The target is a DUF4833 domain-containing protein from Bacteroidota, and the binder is a nanobody of 116 residues; each chain is numbered sequentially from its first residue.

Target sequence: MIKFIFKSVLLLSFGLLSTGLRVAPEDKILFSIGRSKDANEIYYSLNLDKYNRLNAENPIQVYWIKRTRKSKIVPLTWIQQKFAYGIVYLSKSENYAKFRLAAYDKRVFELKKNKNNEFRVFTMSNNVEVEVDRVFIYITGGTFWIPKIPKVELYATLSRTDKKIKETIIP

Starting nanobody: EVQLVESGGGLVQAGGSLRLSCAASGSTFSDSAVGWYRQAPGKQRVVVASIMPDGSTHYSNSVKGRFTISRDNAKNTVYLQMNSLKPEDTAVYYCWLAPSIFDDYWGQGTQVTVSS

This is the structural model for those sequences.
């Protein structure tokens, strides 16, 4: 049955981080962004304190997994953080965050616990609440500040039923 | 694939100068942001300087007034002139190129060592 194929998505190797980035690839990964340009991905992971609460100053860590460089963990550049993959918090606390992505202000995300008491990222897809698993962006050209992105795919799980869904977004 | 080759690193005494160069291939260099990051032992890689496609420049506070970034689009090369070097400037310096806000490419790095 095809279901056993999904277990490979959960096999994350430990990466060696630069000073200031914590190695937390296992159960702390919230979602990722893939790109049509190459196999490199941007990972969004929980930043918890020693009491298992969200770091109130920075609940989510964002970094590259450079698949083309042996899955090396690399921080975002300042441009990427401010204008592309970075997070703009709308609110945050020890158990909740509301945010948008720097490059896309039309979609709001919420970091909160799901029905299994696990922190997950939620958004609305066709007026239904979903848990975000992965985003894939298609980049086909454009200028430095305005890349041409004909579509974005949102891979998510319906919160009530655990059914996997895909939404295609024309940005 | 974009390739970046740094040169010009080395050992220099405090107060001295070095000029780093980075030659790019496989990209539209003039339409890209380019710059320099550095990583000292045990520290995160941090920005040093960048120059945008429109020619505007950005410097970290620790190097402002001492370092000058420039580009030669005809040679697909970015430069970092480093003056008044301090031991704290000791690091591996990485050339960086971004064709867009969503992409980056990195060189292998060149060692700069500033002795007291």
């Amino acid at each position: 049955m095809i279901k056993f194929i999904f277990k490979s998505v959960l096999l994350l190797s430990f990466g060696l981080l630069s000073t200031g980035l914590r190695v937390a690839p296992e159960d702390k990964i919230l979602f990722s962004i893939g790109r049509s340009k190459d196999a490199n991905e941007i990972y969004y992971s929980l930043n918890l304190d020693k009491y298992n609460r969200l770091n109130a100053e920075n609940p989510i860590q964002v970094y590259w997994i450079k698949r083309t460089r042996k899955s090396k963990i690399v921080p975002l550049t300042w441009i990427q953080q401010k204008f592309a993959y970075g997070i703009v918090y709308l609110s945050k606390s020890e158990n909740y965050a509301k945010f948008r992505l720097a490059a896309y202000d039309k979609r709001v995300f919420e970091l909160k616990k799901n029905k299994n008491n696990e922190f997950r990222v939620f958004t609305m897809s066709n007026n239904v609440e979903v848990e975000v698993d992965r985003v894939f962006i298609y980049i086909t050209g454009g200028t430095f500040w305005i890349p041409k992105i004909p579509k974005v795919e949102l891979y998510a799980t319906l919160s009530r039923t655990d059914k996997k869904i895909k939404e295609t977004i024309i940005p | 694939e974009v390739q970046l080759v740094e040169s010009g690193g080395g050992l220099v005494q405090a107060g001295g100068s070095l000029r780093l160069s980075c030659a790019a291939s496989g990209s539209t260099f003039s339409d890209s942001a380019v710059g320099w990051y550095r990583q000292a032992p045990g520290k995160q890689r941090v920005v040093v300087a960048s120059i945008m496609p429109d020619g505007s420049t950005h410097y970290s506070n620790s190097v402002k007034g001492r370092f000058t970034i420039s580009r030669d689009n005809a040679k697909n090369t970015v430069y970092l002139q480093m003056n008044s070097l301090k031991p704290e400037d000791t690091a591996v310096y990485y050339c960086w190129l971004a064709p867009s806000i969503f992409d980056d490419y990195w060189g292998q790095g060149t060692q700069v060592t500033v002795s007291s």

Every structure and every binding outcome described here was computed, and none was measured.

Trial 1 combined S100A + F102R, both in CDR3. In the starting nanobody, Ser100 only grazed the target's Thr143, Phe144 and Pro147. Phe102 did more: its side chain lay against the target's Ala84, Tyr85, Ala103, Ile139, Pro147 and Ile149, while its backbone hydrogen-bonded to Arg35 and Tyr85. Predicted binding was much weaker, so the starting nanobody stayed on as the parent sequence. The model gave no reliable placement for the variant, so its new contacts cannot be read. A likely reason is that the charged arginine was a poor match for a largely nonpolar surface.

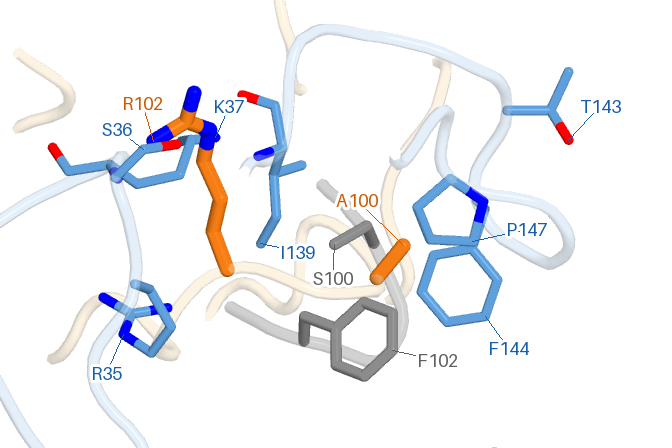
S100A + F102R laid onto the earlier design's pose, with the old side chains gray, the new ones orange and target residues including Arg35, Ile139, Phe144 and Pro147 blue. The close-ups each come from a single predicted structure, whose polar contacts are dashed; the text counts only contacts that most of the models share.

Trial 2 tested D31Q + F102Y. Asp31, in CDR1, had only a marginal contact with the target's Phe144; Phe102 was in the nonpolar site just described. Predicted binding was essentially unchanged, and the parent sequence was kept. Gln31 still touched Phe144 only lightly. Tyr102 kept all of the phenylalanine's packing and the backbone hydrogen bond to Tyr85, but not the one to Arg35. The two side chains are both aromatic and similar in size, which probably explains the small effect.

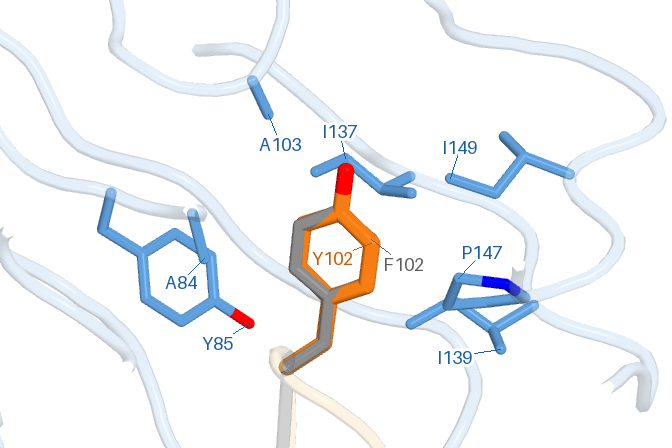
F102Y beside the target's Ala84, Tyr85, Ile139, Pro147 and Ile149.

Trial 3 paired A33L in CDR1 with S100F in CDR3. Ala33 packed against the target's Phe144, close to where Ser100 made its slight contacts. Predicted binding was much weaker, and the parent sequence did not change. Again the model could not settle on a pose, so neither new side chain has contacts to report. Both changes added nonpolar bulk near Phe144, and crowding there is a plausible cause, though the pair cannot be separated.

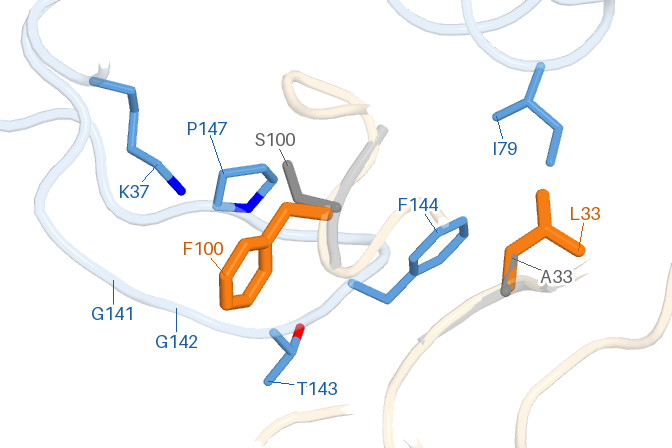
A33L + S100F laid onto the earlier design's pose, near the target's Ile79, Thr143, Phe144 and Pro147.

Trial 4 made two neighboring changes in CDR3, F102L + D103E. Phe102 still had its original contacts, and Asp103 formed salt bridges with the target's Arg35 and Lys37 while also packing on Lys37. Predicted binding was weaker, so the parent sequence was retained. Leu102 kept both backbone hydrogen bonds and its packing on Tyr85, Ile139, Pro147 and Ile149, but lost Ala84 and Ala103. Glu103 still packed on Lys37 without either salt bridge. Met52 and Ser100 each gained packing on Phe144. The lost charge pairing may have contributed, since glutamate has the same charge but a longer side chain.

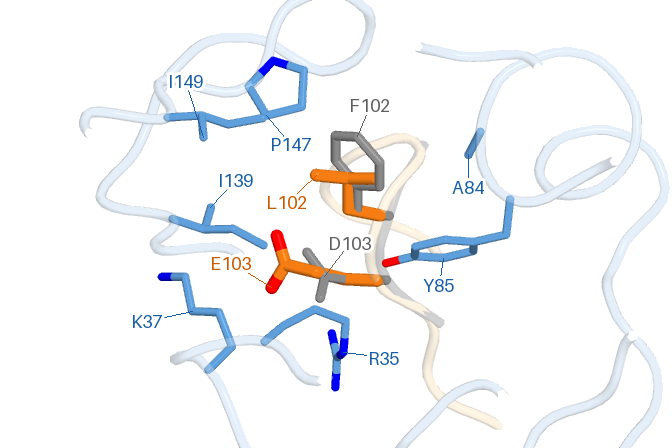
F102L + D103E near the target's Arg35, Lys37, Tyr85, Ile139 and Pro147.

Trial 5 brought in S100N + F102I, again in CDR3. Ser100 had its glancing contacts with Thr143, Phe144 and Pro147, and Phe102 its broad nonpolar packing and two backbone hydrogen bonds. Predicted binding was stronger, and the double variant became the new parent sequence. Asn100 now packed on the target's Phe144. Ile102 kept both backbone hydrogen bonds and its packing on Tyr85, Ile139 and Pro147, with fewer contacts overall than phenylalanine. Elsewhere, Ser50 gained a hydrogen bond to Trp78, Met52 gained packing on Trp78 and Phe144, and Arg45 was no longer close to the like-charged Arg69. The fuller contact from Asn100 may have helped, but the two changes were never tested apart.

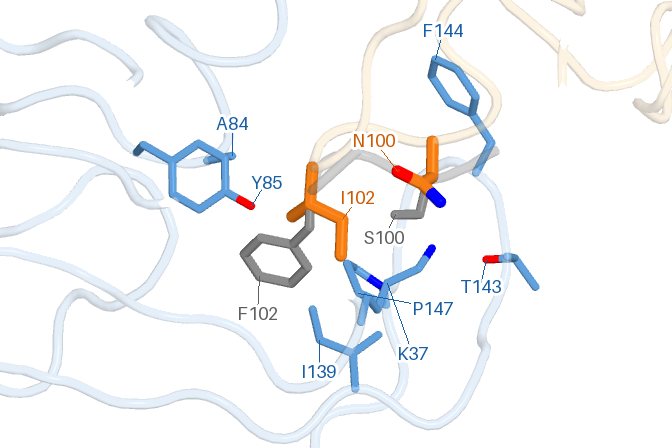
S100N + F102I near the target's Tyr85, Ile139, Phe144 and Pro147.

Trial 6 changed two CDR1 positions, D31T + A33D. In the parent sequence, Asp31 brushed the target's Phe144 and Ala33 packed on it. Predicted binding was much weaker, and the parent sequence stood. Thr31 made the same faint contact as before. Asp33 packed on both Ile79 and Phe144, yet the nanobody lost packing from Met52 to Trp78, from Pro53 to Phe144 and from Trp96 to Ile79; Arg45 gained packing on Pro75. Placing a negative charge against nonpolar Ile79 and Phe144 was probably unfavorable.

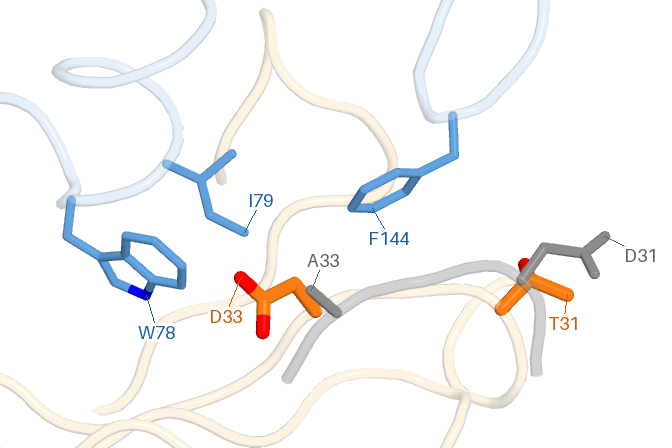
D31T + A33D near the target's Trp78, Ile79 and Phe144.

Trial 7 combined A98G + D103E in CDR3. Ala98 had a slight contact with the target's Phe144, while Asp103 held its salt bridges to Arg35 and Lys37. Predicted binding was much weaker, leaving the parent sequence in place. The model found no dependable pose, so the new contacts are unknown. Glycine may have made the loop more flexible, but the effect cannot be divided between the two changes.

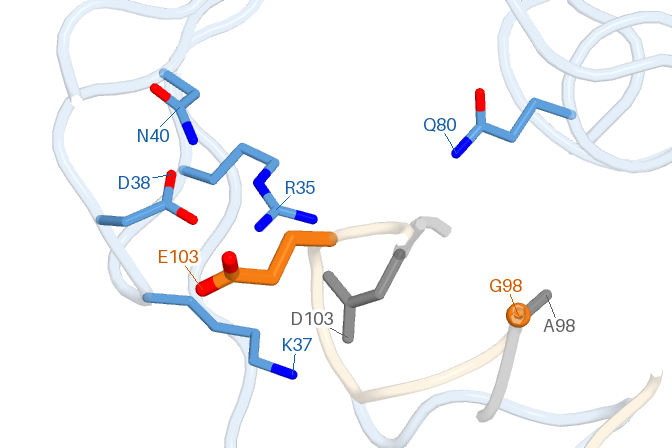
A98G + D103E laid onto the earlier design's pose, near the target's Arg35, Lys37, Asp38 and Gln80.

Trial 8 tested D31V + N100S, the second change restoring the original serine. Asp31 grazed the target's Phe144, and Asn100 packed on the same residue. Predicted binding was weaker, and the parent sequence kept its asparagine. Val31 still made only a slight contact, and Ser100 still packed on Phe144. The listed contacts therefore do not explain the loss.

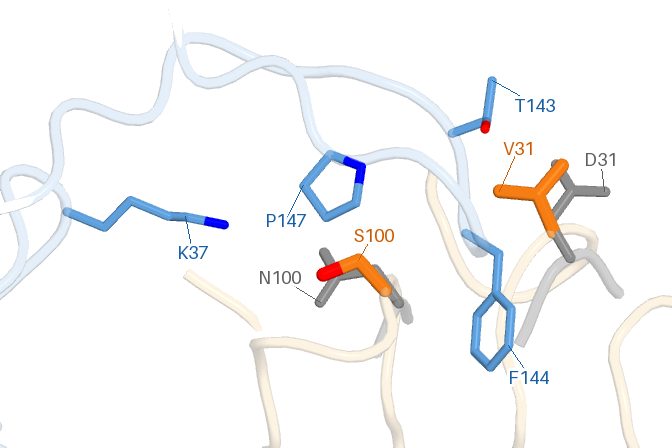
D31V + N100S near the target's Lys37, Thr143, Phe144 and Pro147.

Trial 9 joined D31L in CDR1 to S50T in CDR2. Asp31 made its usual faint contact with the target's Phe144, and Ser50 hydrogen-bonded to Trp78. Predicted binding was about the same, so the parent sequence carried on unaltered. Leu31 added nothing notable at Phe144. Thr50 kept the hydrogen bond and also packed on Trp78, as might be expected from a side chain that retains the hydroxyl and adds a methyl group.

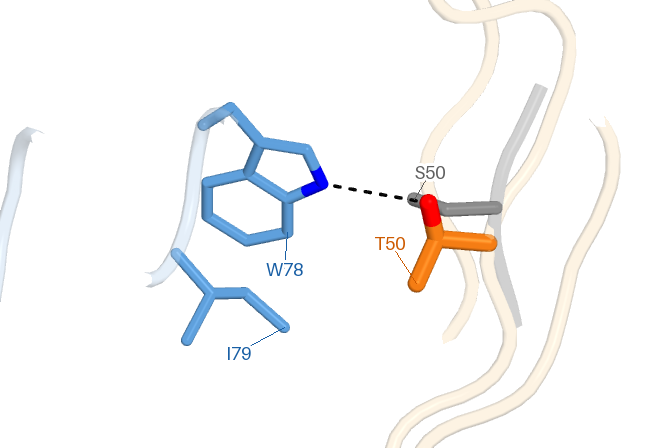
S50T beside the target's Trp78 and Ile79.

Trial 10 placed leucine at two positions, A33L + N100L. Both Ala33 and Asn100 packed on the target's Phe144 in the parent sequence. Predicted binding was much weaker, and neither change was adopted. With no trustworthy pose, there are no new contacts to compare. Extra nonpolar bulk around Phe144 may again have been hard to accommodate.

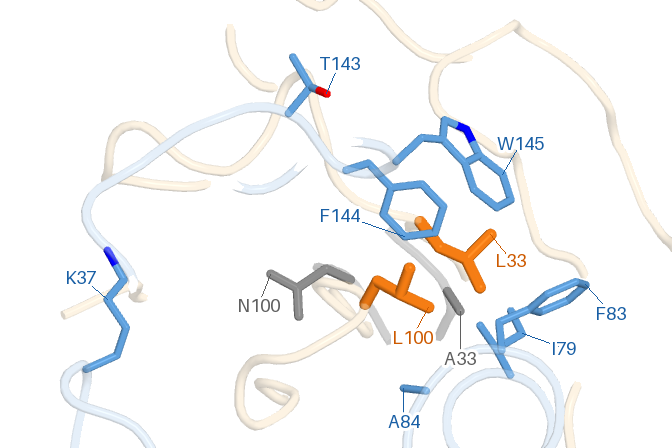
A33L + N100L near the target's Ile79, Phe83, Phe144 and Trp145.

Trial 11 altered I102T + D104E in CDR3. Ile102 packed on the target's Tyr85, Ile139 and Pro147 and made backbone hydrogen bonds to Arg35 and Tyr85. Asp104 formed a salt bridge with Lys66, hydrogen-bonded to Gln80, and packed on Gln80 and Thr77. Predicted binding was much weaker, and the parent sequence was unchanged. The pose was too uncertain to show what replaced those contacts. Threonine is more polar than isoleucine and probably suited the nonpolar site less well, although D104E may have shared in the loss.

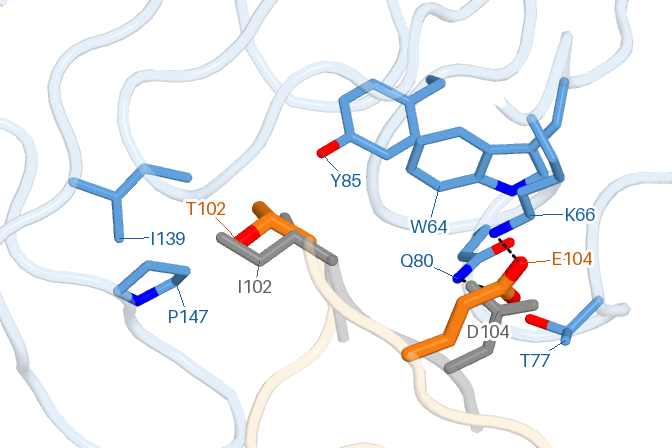
I102T + D104E near the target's Lys66, Gln80, Tyr85, Ile139 and Pro147.

Trial 12 introduced D31T + D104S. Asp31 was at the edge of Phe144, and Asp104 had the salt bridge to Lys66 along with its contacts to Thr77 and Gln80. Predicted binding was stronger, and this pair was carried forward in a new parent sequence. Thr31 still made only a slight contact. Ser104 gave up the salt bridge but hydrogen-bonded to the target's Trp64, Lys66 and Gln80, with a further backbone hydrogen bond to Lys66. Arg45 gained packing on Pro75, Trp96 on Trp78 and Trp106 on Val74, while His58 lost Trp78 and Ile101 lost Ala84. A small, uncharged polar residue seems to have suited this site, but D31T was changed at the same time and may have contributed.

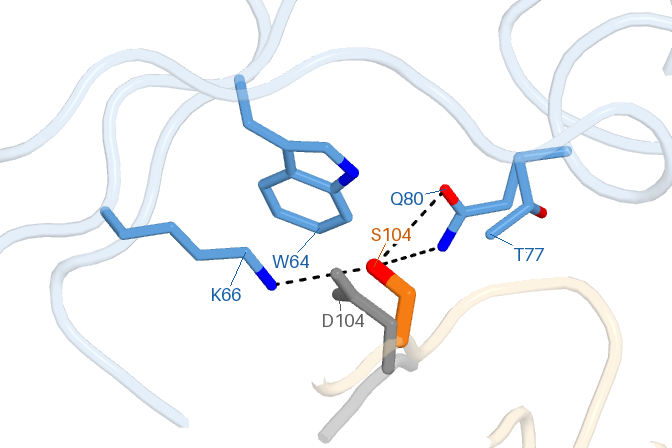
D104S near the target's Trp64, Lys66, Thr77 and Gln80.

Trial 13 paired W96L + S104G in CDR3. Trp96 packed on the target's Thr77, Trp78 and Ile79, and Ser104 had its newly formed hydrogen bonds to Trp64, Lys66 and Gln80. Predicted binding was weaker, and the parent sequence remained. Leu96 reached only Thr77, Gly104 barely met Lys66 and Gln80, and Trp106 lost its packing on Pro75. The loss fits the removal of a large aromatic surface and a polar side chain, in proportions that cannot be assigned.

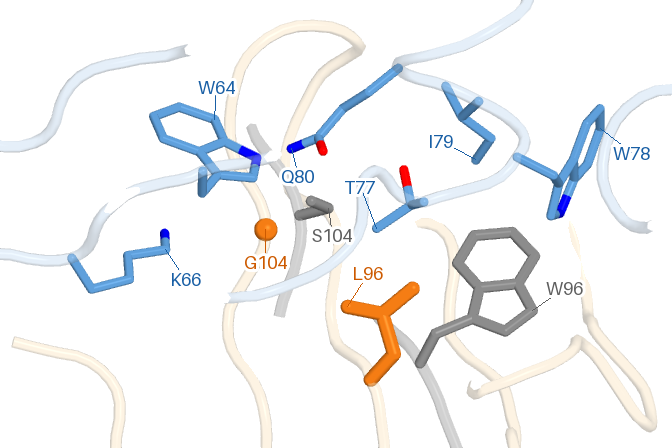
W96L + S104G near the target's Lys66, Thr77, Trp78, Ile79 and Gln80.

Trial 14 combined T31S + I101Y. Thr31 had a marginal contact with the target's Phe144. Ile101 packed on Ile79, Phe83, Trp145 and Pro147, and paired backbone to backbone with Phe144. Predicted binding was much weaker, so the parent sequence was kept. Ser31 behaved like threonine. Tyr101 retained the backbone pairing and packed on Phe83, Ala84, Phe144, Trp145 and Pro147, but lost Ile79. Tyr37 gained packing on Thr77 and Ile102 on Ala84, while Met52 lost Trp78 and Trp96 lost both Trp78 and Ile79. The bulkier tyrosine may have disturbed these neighbors.

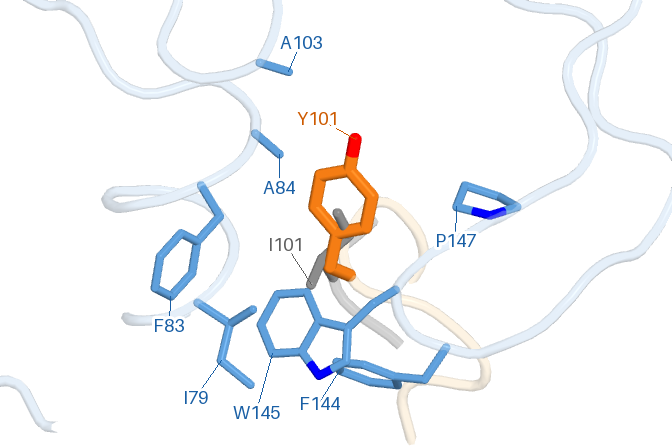
I101Y near the target's Ile79, Phe83, Phe144, Trp145 and Pro147.

Trial 15 tested A33I + W96Y. Ala33 packed on the target's Phe144, and Trp96 covered Thr77, Trp78 and Ile79. Predicted binding was much weaker, and the parent sequence held. Ile33 packed on Ile79 as well as Phe144, but Tyr96 kept only Thr77, and Met52 lost Trp78, Ile79 and Phe144. The larger residue at 33 may have displaced its neighbors, with the smaller aromatic at 96 adding to the loss.

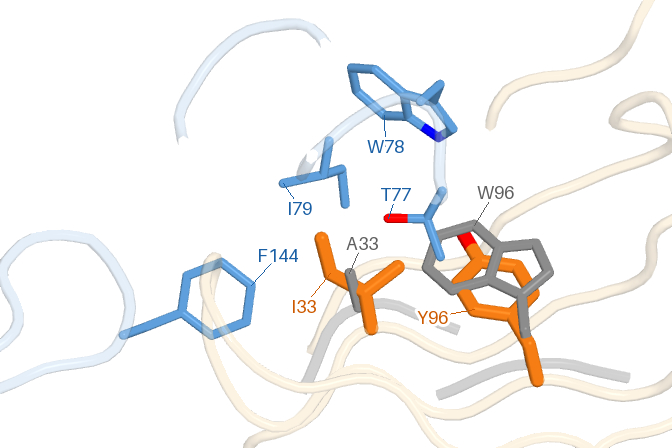
A33I + W96Y near the target's Thr77, Trp78, Ile79 and Phe144.

The overall best was therefore the parent sequence from trial 12, which carries D31T + S100N + F102I + D104S relative to the start. Its predicted binding was much stronger than that of the starting nanobody, and its modelled interface was confident.

Best nanobody: EVQLVESGGGLVQAGGSLRLSCAASGSTFSTSAVGWYRQAPGKQRVVVASIMPDGSTHYSNSVKGRFTISRDNAKNTVYLQMNSLKPEDTAVYYCWLAPNIIDSYWGQGTQVTVSS

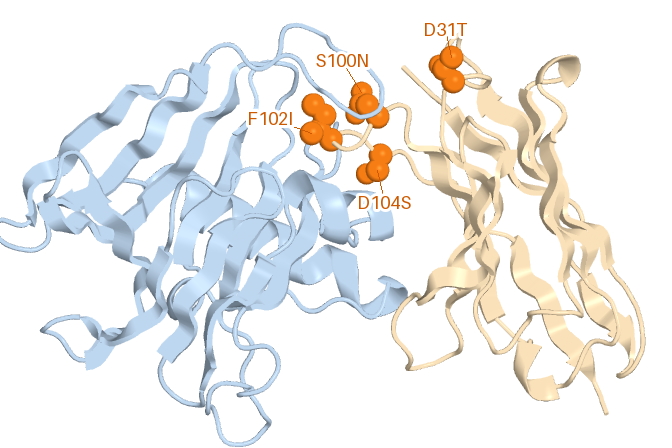
The whole final complex, with the target pale blue, the nanobody pale orange and the side chains that differ from the start shown as orange spheres.

Taken together, the predictions favor a CDR3 that combines nonpolar packing with a few well-placed polar contacts. Position 102 faces the target's Tyr85, Ile139 and Pro147 and favors a nonpolar side chain: isoleucine was in the best design and tyrosine was tolerated in place of phenylalanine, while arginine and threonine appeared only in much weaker pairs. Isoleucine at 101 and tryptophan at 96 are worth keeping, since the replacements tried there came with losses, though always alongside a second change.

Aspartate at 103 pairs with the target's Arg35 and Lys37, and both pairs containing glutamate were weaker. At 104, near Lys66 and Gln80, serine appeared in the stronger design, so a salt bridge does not seem essential there. Asparagine is favored at 100, beside Phe144; alanine, phenylalanine and leucine there all came in much weaker pairs.

Position 33 also faces Phe144 and is best left as alanine: leucine, isoleucine and aspartate each accompanied a large loss. Position 31 makes only slight contact whatever residue it holds, so it offers little direct leverage. The main things to avoid are added bulk or charge at 33, charge at 102, and loss of the broad aromatic surface at 96. Because every trial changed two residues at once, these remain leanings rather than isolated effects.